The starting design is a nanobody that sits against a largely helical face of its target, a J domain-containing protein from a Myxococcales bacterium. All structures and binding effects described here are computed rather than measured.

Target sequence: MSADWRTAVLRVAQRLDQLNYFQLLNLKQDASGTEIRGGFRRLAQHYHPDRLGGMDDPELHQAVSAIYRRITEAYSTLRNPITKAAYIEGLEGGELRLDTGKVRSRSLARKKAEEPGKTEAGKRHYQAALAALEKGDLRAAKSEIRSALLFERDEPGFQALLKRIESG

Starting nanobody: QVKLEESGGGLVQAGRSLRLSCAASEHALSYNDMGWFRQAPGKERESVAVIELYKDSTSYADSVKGRFTISRDNAKKTLYLQMNSLKPEDTAVYYCAAISIMMPEVDSWGQGTQVTVSS

Co-folded model of the target and the binder:
């Protein structure tokens, strides 16, 4: 392994925080899934830990490890449509790396908004109704959904489930 | 796709100046360090000047320091090399290059432009 390669690797490691994920993989923002995988594979081969061959060079090992982790982070984010979309949104605001806390918070907010009901009691009864339906207990399912409607009479999701249970 | 096209070469008397231009794609300028290389007859191609993507940090071969200046204009999608106080030993084909940051090697070359410096 040449001294020129070592110097180049150390320099790349120092510049990782300057690059967005598309730049790290040498991809345009409209890159296809095939292009994203190809970009990652070229870099993963170039920076494969096997190239270190048991060298006693901790600085070089740290540099290669940092590069490998960062290109893997870029690939993992860009290959997944959900994290890619979140990443692009953050990138437009100047963020070079995905904020996983933001992705998690948005996913939880969307899931919560799609669940029928506004009150905890209404939601609990709705879920109990679904559980009873799964067991085939129509009496319990009907009782639970009617209880959900006591808390939220006009909730469309609760009304729809009651109608479904009553029609069979 | 990286496309690079050099211009501005020619025959010039020693002590005079030339400015080389390189028309580059937006992708080349947004994703790479950029550089000028040269190859004299019978010699290996050598780095002349490099400008880094974000910091505009520049580096030069010892033989051209103080005489040559690399610059870029992202709005015009152009890389420049201002060559002052030219010497006969600067005679070479000059190449524009897009230099990969993550794989420290030249990603793309232009076709080259001849610079000939006469005594």
């Amino acid at each position: 392994m040449s001294a020129d390669w070592r110097t180049a690797v150390l320099r790349v490691a120092q510049r990782l925080d300057q690059l967005n994920y598309f730049q790290l993989l040498n991809l345009k923002q409209d890159a296809s899934g095939t292009e994203i995988r190809g970009g990652f594979r070229r870099l993963a081969q170039h920076y494969h830990p096997d190239r270190l061959g048991g060298m006693d060079d901790p600085e070089l090992h740290q540099a290669v490890s940092a590069i490998y982790r960062r290109i893997t982070e870029a690939y993992s984010t860009l290959r997944n449509p959900i994290t890619k979309a979140a990443y692009i949104e953050g990138l437009e605001g100047g963020e070079l790396r995905l904020d996983t806390g933001k992705v998690r918070s948005r996913s939880l907010a969307r899931k919560k908004a799609e669940e029928p009901g506004k009150t905890e009691a209404g939601k609990r009864h709705y879920q109990a109704a679904l559980a009873a339906l799964e067991k085939g207990d129509l009496r319990a399912a009907k009782s639970e959904i009617r209880s959900a409607l006591l808390f939220e009479r006009d909730e469309p999701g609760f009304q729809a489930l009651l109608k479904r249970i009553e029609s069979g | 796709q990286v496309k690079l096209e050099e211009s501005g070469g020619g025959l010039v008397q020693a002590g005079r100046s030339l400015r080389l231009s390189c028309a580059a794609s937006e992708h080349a300028l947004s994703y790479n360090d950029m550089g000028w290389f040269r190859q004299a007859p019978g010699k290996e191609r050598e780095s002349v000047a490099v400008i880094e993507l974000y910091k505009d940090s520049t580096s030069y071969a010892d033989s051209v320091k103080g005489r040559f200046t690399i610059s870029r204009d992202n709005a015009k999608k152009t890389l420049y090399l201002q060559m002052n106080s030219l010497k006969p030993e600067d005679t070479a084909v000059y190449y524009c290059a897009a230099i990969s940051i993550m794989m420290p090697e030249v990603d793309s070359w232009g076709q080259g432009t001849q610079v000939t410096v006469s005594s």

Residues are numbered sequentially along each chain, not by an antibody scheme. In CDR3, Ile101, Met102, Met103 and Pro104 lie across the target's helices, with Met102 reaching a hydrophobic patch around target Val12 and Leu24. Asp33 in CDR1 forms salt bridges with target Arg11 and Arg15, and Glu52 in CDR2 also pairs with Arg11. The binder's His27, Ser30, Tyr31 and Tyr54 cover the target stretch from Gln18 to Lys28. Each mutant is made from, and compared with, the best design so far, called the incumbent.

One would expect the Y31W+D33V mutant to bind far more weakly than the starting design. Tyr31 in CDR1 rests on target Gln23 and Leu27 and hydrogen-bonds to the Leu27 backbone, while Asp33 pairs with the two arginines. The mutant has no reliable pose. Valine cannot balance a positive charge and tryptophan needs more room, so either substitution could be responsible.

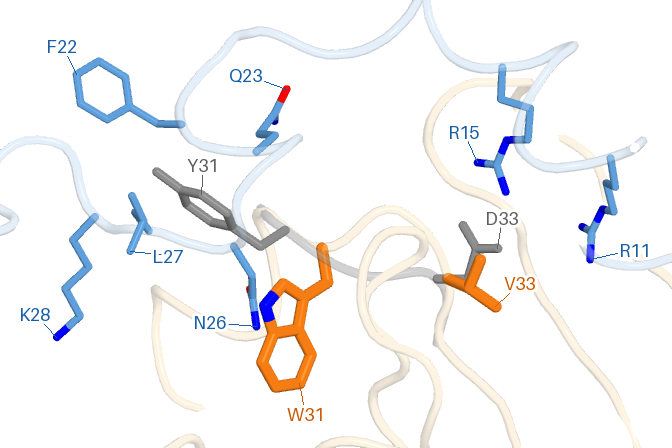
Y31W+D33V overlaid on the earlier pose near target Arg11, Arg15, Gln23 and Leu27, with old side chains gray, new ones orange and target residues blue. The close-ups each come from a single predicted structure, whose polar contacts are dashed; the discussion ignores those that don't recur across predictions.

The I101W mutant is predicted to show much weaker binding than the incumbent. Ile101 lies against target Arg15 and Leu19, but tryptophan meets Gln23 instead and the nanobody shifts. Despite new contacts elsewhere, Ser30 and Tyr31 lose their hydrogen bonds to the target. The indole seems too large for the space isoleucine fills.

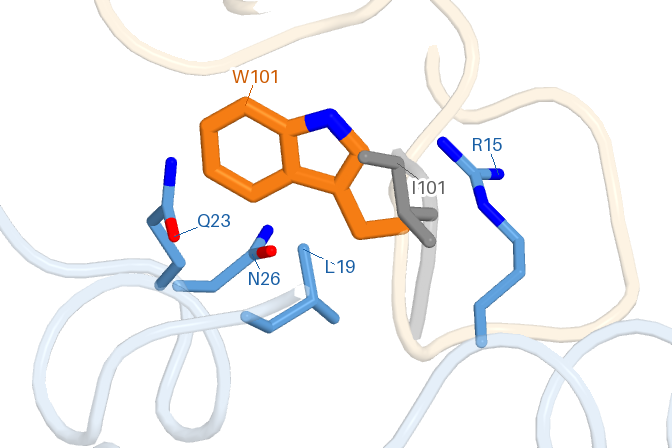
I101W with target Arg15, Leu19, Gln23 and Asn26.

Modelled binding after H27W+M103Y remains comparable. Trp27 keeps histidine's contact with target Lys28 and adds Leu27. Tyr103 stays against target Leu43 and His46, trading methionine's contact with Arg42 for a hydrogen bond to the Leu43 backbone. Both sites appear to have room for a large ring, but the pair brings no clear gain and is not kept.

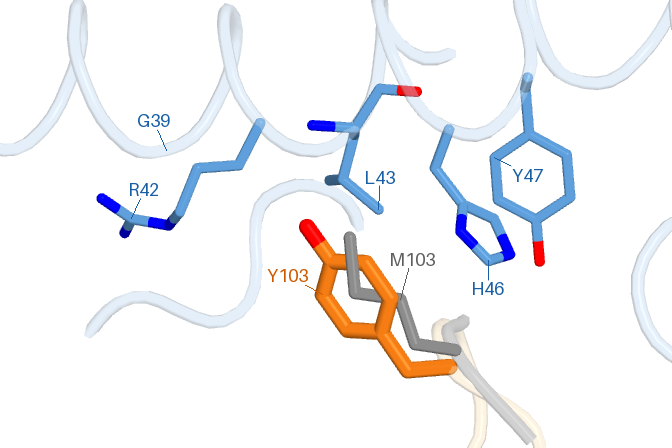
M103Y with target Arg42, Leu43, His46 and Tyr47.

If the binder carries Y54G+M102L, it is predicted to bind about as strongly. Glycine gives up Tyr54's packing on target Gln18 and Gln23 and its hydrogen bond to Gln23, though the binder's Leu53 and Lys55 move into contact with those glutamines. Leu102 keeps target Val12, Leu24 and the backbone hydrogen bond to Tyr47, while exchanging Leu16 and Leu19 for packing on Leu43 and Tyr47. Gains and losses may cancel, and the incumbent stays.

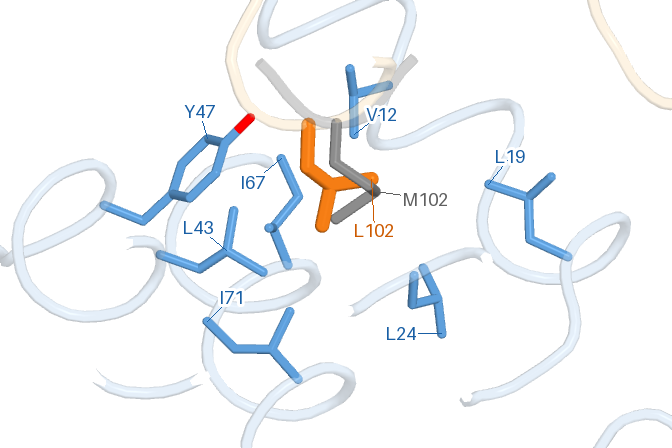
M102L among target Val12, Leu19, Leu24, Leu43 and Tyr47.

For this binder, D33Y+Y54T hinders predicted binding. Tyr33 makes no lasting contact in place of aspartate's salt bridges, and Thr54 only grazes target Gln23. The pose shifts, bringing the binder's Glu26 to target Lys28 but breaking the original hydrogen bonds of Ser30 and Tyr31. The lost charge is a plausible cause, although the paired substitutions leave that open.

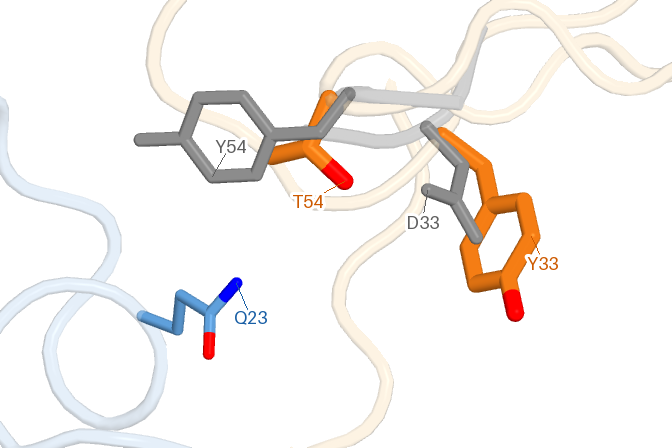
D33Y+Y54T near target Gln23, with the old binder overlaid on the new pose.

It would seem that E52S leaves computed affinity lower. Glu52 pairs with target Arg11 and leans on Arg15, whereas serine offers just a hydrogen bond to Arg15. The binder's Met103 also loses touch with target Arg42. At this stage, a short neutral side chain appears to be a poor replacement for the salt bridge to Arg11.

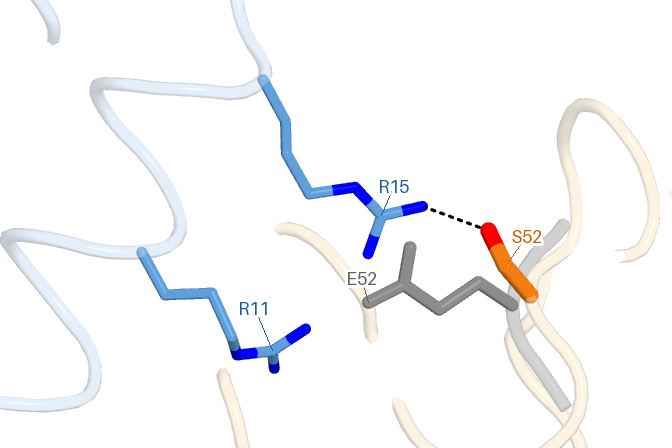
E52S with target Arg11 and Arg15.

One would expect the I101F mutant to bind far more weakly than the incumbent. Replacing the isoleucine that lies on target Arg15 and Leu19 leaves no dependable pose. Phenylalanine is hydrophobic too, so this result, together with the tryptophan one, suggests that shape matters here and aromatic rings fit badly.

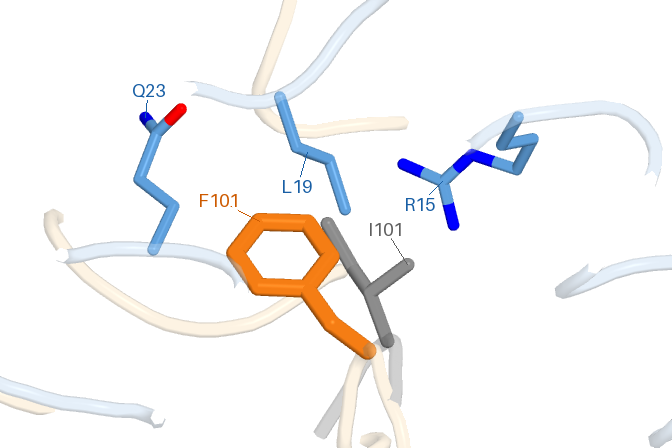
I101F with target Arg15, Leu19 and Gln23.

The S100N+M102L mutant is predicted to show stronger binding than the incumbent. Ser100 in CDR3 has no steady partner, and asparagine just brushes target Asn26. Leu102 again settles among target Val12, Leu24, Leu43 and Tyr47, where a branched, less flexible side chain may fit well. The binder's Glu105 gains a salt bridge with target Arg42, while Asp33 loses Arg11 and Tyr31 loses Leu27. Neither substitution is tested alone, so they share the credit, and both are carried forward.

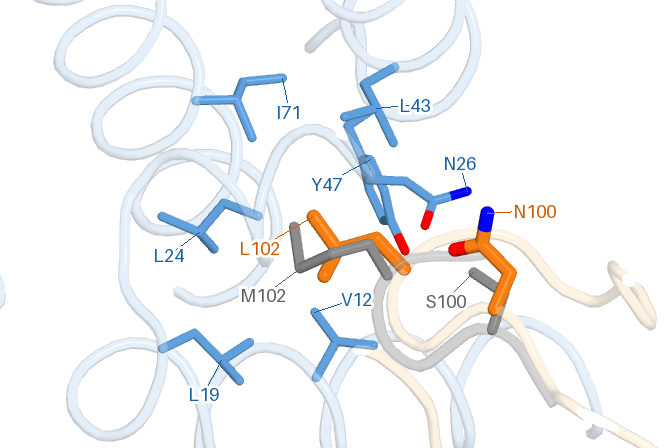
S100N+M102L with target Val12, Leu24, Asn26, Leu43 and Tyr47.

Modelled binding after L102F deteriorates sharply. Leucine packs into the hydrophobic patch while its backbone hydrogen-bonds to target Tyr47, but with phenylalanine no convincing pose emerges. Since methionine and leucine both fit, the site probably accepts a medium-sized nonaromatic side chain and lacks room for a rigid ring.

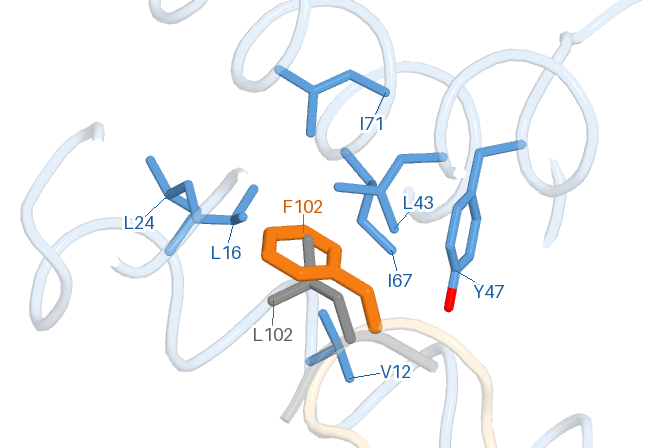
L102F among target Val12, Leu24, Leu43 and Tyr47.

If the binder carries L53I+L102F, it is predicted to bind far less strongly. Leu53 in CDR2 only skims target Arg15, Leu19 and Gln23, whereas Leu102 is well packed. Again the pose is uncertain. L102F does this by itself, so the mutant reveals little about isoleucine at position 53.

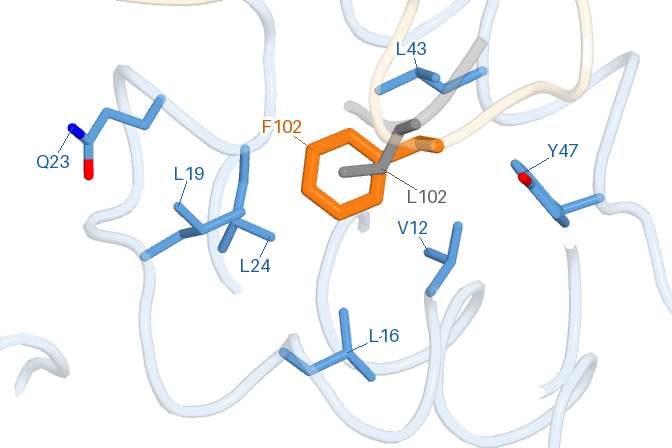
L102F with target Val12, Leu16, Leu24, Leu43 and Tyr47.

For this binder, Y31I+P104E helps predicted binding. Tyr31 now lies on target Phe22 and Gln23, while isoleucine packs along Gln23, Asn26 and Leu27. The binder's Asn32 and Asn100 also engage Asn26. In CDR3, Pro104 touches target His46, but glutamate reaches Val12 and forms a salt bridge with Arg11, which Glu52 relinquishes. Closer loop packing and a well-placed charge could each contribute, and both substitutions join the incumbent.

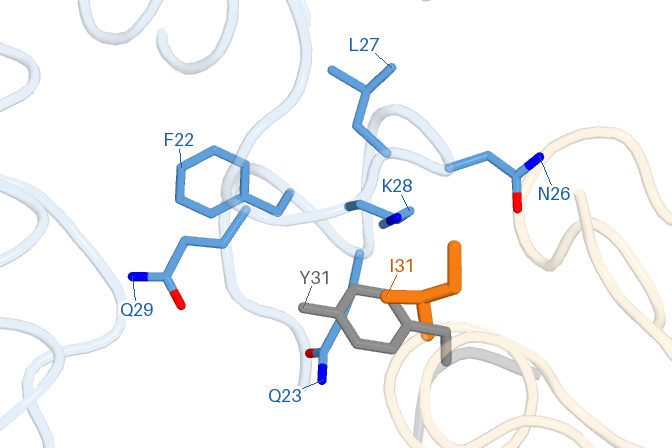
Y31I with target Phe22, Gln23, Asn26 and Leu27.

It would seem that H27Q+D33V leaves computed affinity much lower. His27 rests on target Lys28, and Asp33 still pairs with Arg15. With both replaced, no reliable pose is found. Valine at position 33 again accompanies a large drop, which casts suspicion on the missing carboxylate without clearing glutamine.

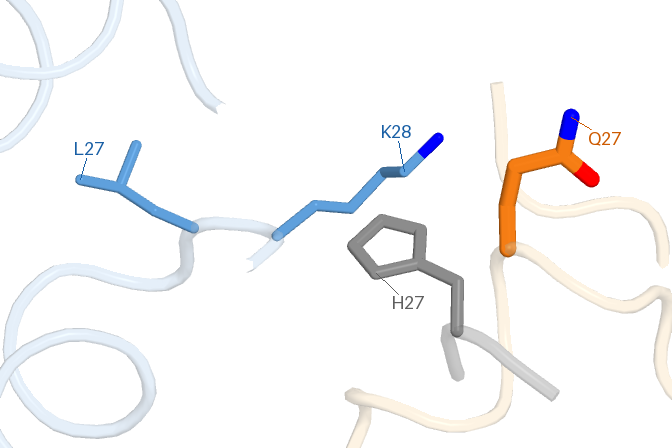
H27Q overlaid on the earlier pose beside target Leu27 and Lys28.

One would expect the E52T mutant to bind about as tightly as the incumbent. Glu52 now packs on target Arg15 and forms a salt bridge with it, and threonine keeps only the packing. The contrast with E52S may arise because Glu104 now serves Arg11, or because threonine's extra methyl group packs better than serine can. Glutamate is retained.

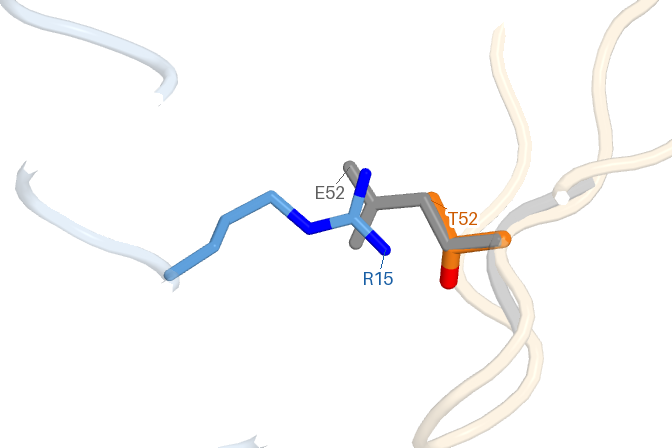
E52T beside target Arg15.

The D33A+L53I mutant is predicted to show much weaker binding than the incumbent. Alanine loses the salt bridge to target Arg15, isoleucine loses leucine's packing on Gln23, and neither finds a steady partner. Every mutant lacking Asp33 fares worse, which suggests its charge matters, though each also carries a second substitution.

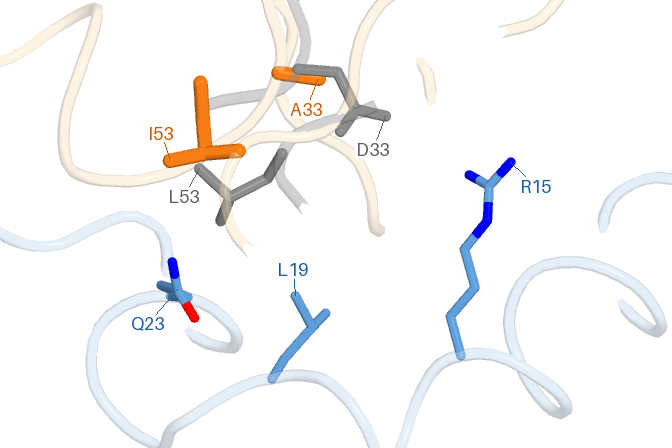
D33A+L53I with target Arg15, Leu19 and Gln23.

Modelled binding after L53V improves. Valine packs on target Gln23 as leucine does, while neighbouring Tyr54 loses both its packing and its hydrogen bond there. The contacts do not explain the gain, although a smaller side chain might let CDR2 sit more comfortably. The substitution is kept.

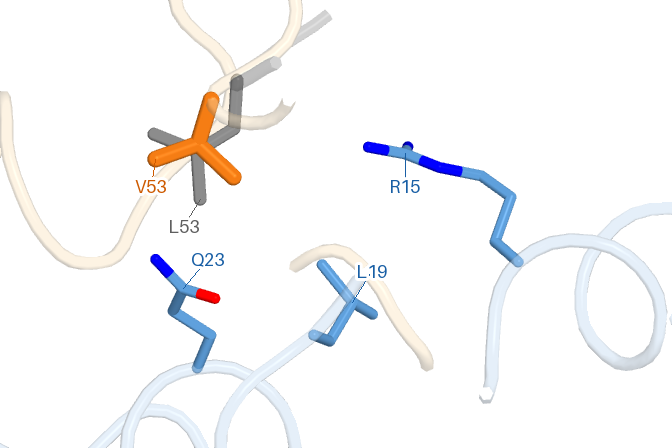
L53V with target Arg15, Leu19 and Gln23.

The best design overall carries Y31I+L53V+S100N+M102L+P104E. It has a confidently modelled interface and is predicted to bind far better than the starting nanobody.

Final sequence: QVKLEESGGGLVQAGRSLRLSCAASEHALSINDMGWFRQAPGKERESVAVIEVYKDSTSYADSVKGRFTISRDNAKKTLYLQMNSLKPEDTAVYYCAAINILMEEVDSWGQGTQVTVSS

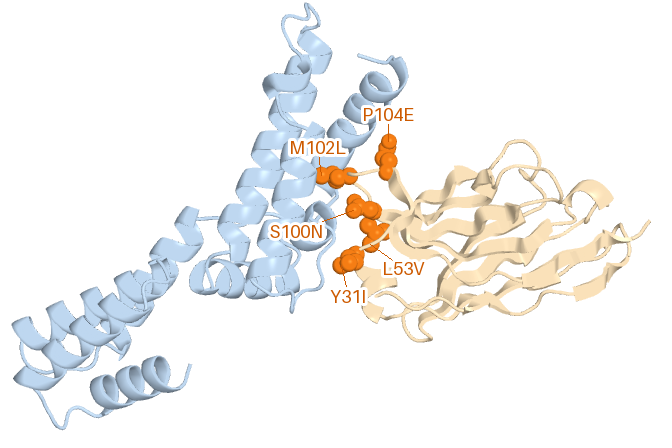
The final complex, with the target pale blue, the binder pale orange and side chains that differ from the start shown as orange spheres.

Against this target, the predictions favor an aliphatic CDR3 core flanked by acidic side chains. Ile101 covers target Leu19, and Leu102 fits among Val12, Leu24 and Leu43 with its backbone hydrogen-bonded to Tyr47. Carboxylates meet the target's arginines: Asp33 and Glu52 at Arg15, Glu104 at Arg11 and Glu105 at Arg42. Around target Gln23, Asn26 and Leu27, the favored design uses compact hydrophobic residues, Ile31 and Val53, alongside the polar Ser30, Asn32 and Asn100.

Binder positions 27 and 103 appear to tolerate larger rings, and position 52 accepts threonine in a design that has Glu104. The predictions argue most clearly against aromatic side chains at 101 and 102 and, on evidence from paired substitutions only, against removing the negative charge at 33.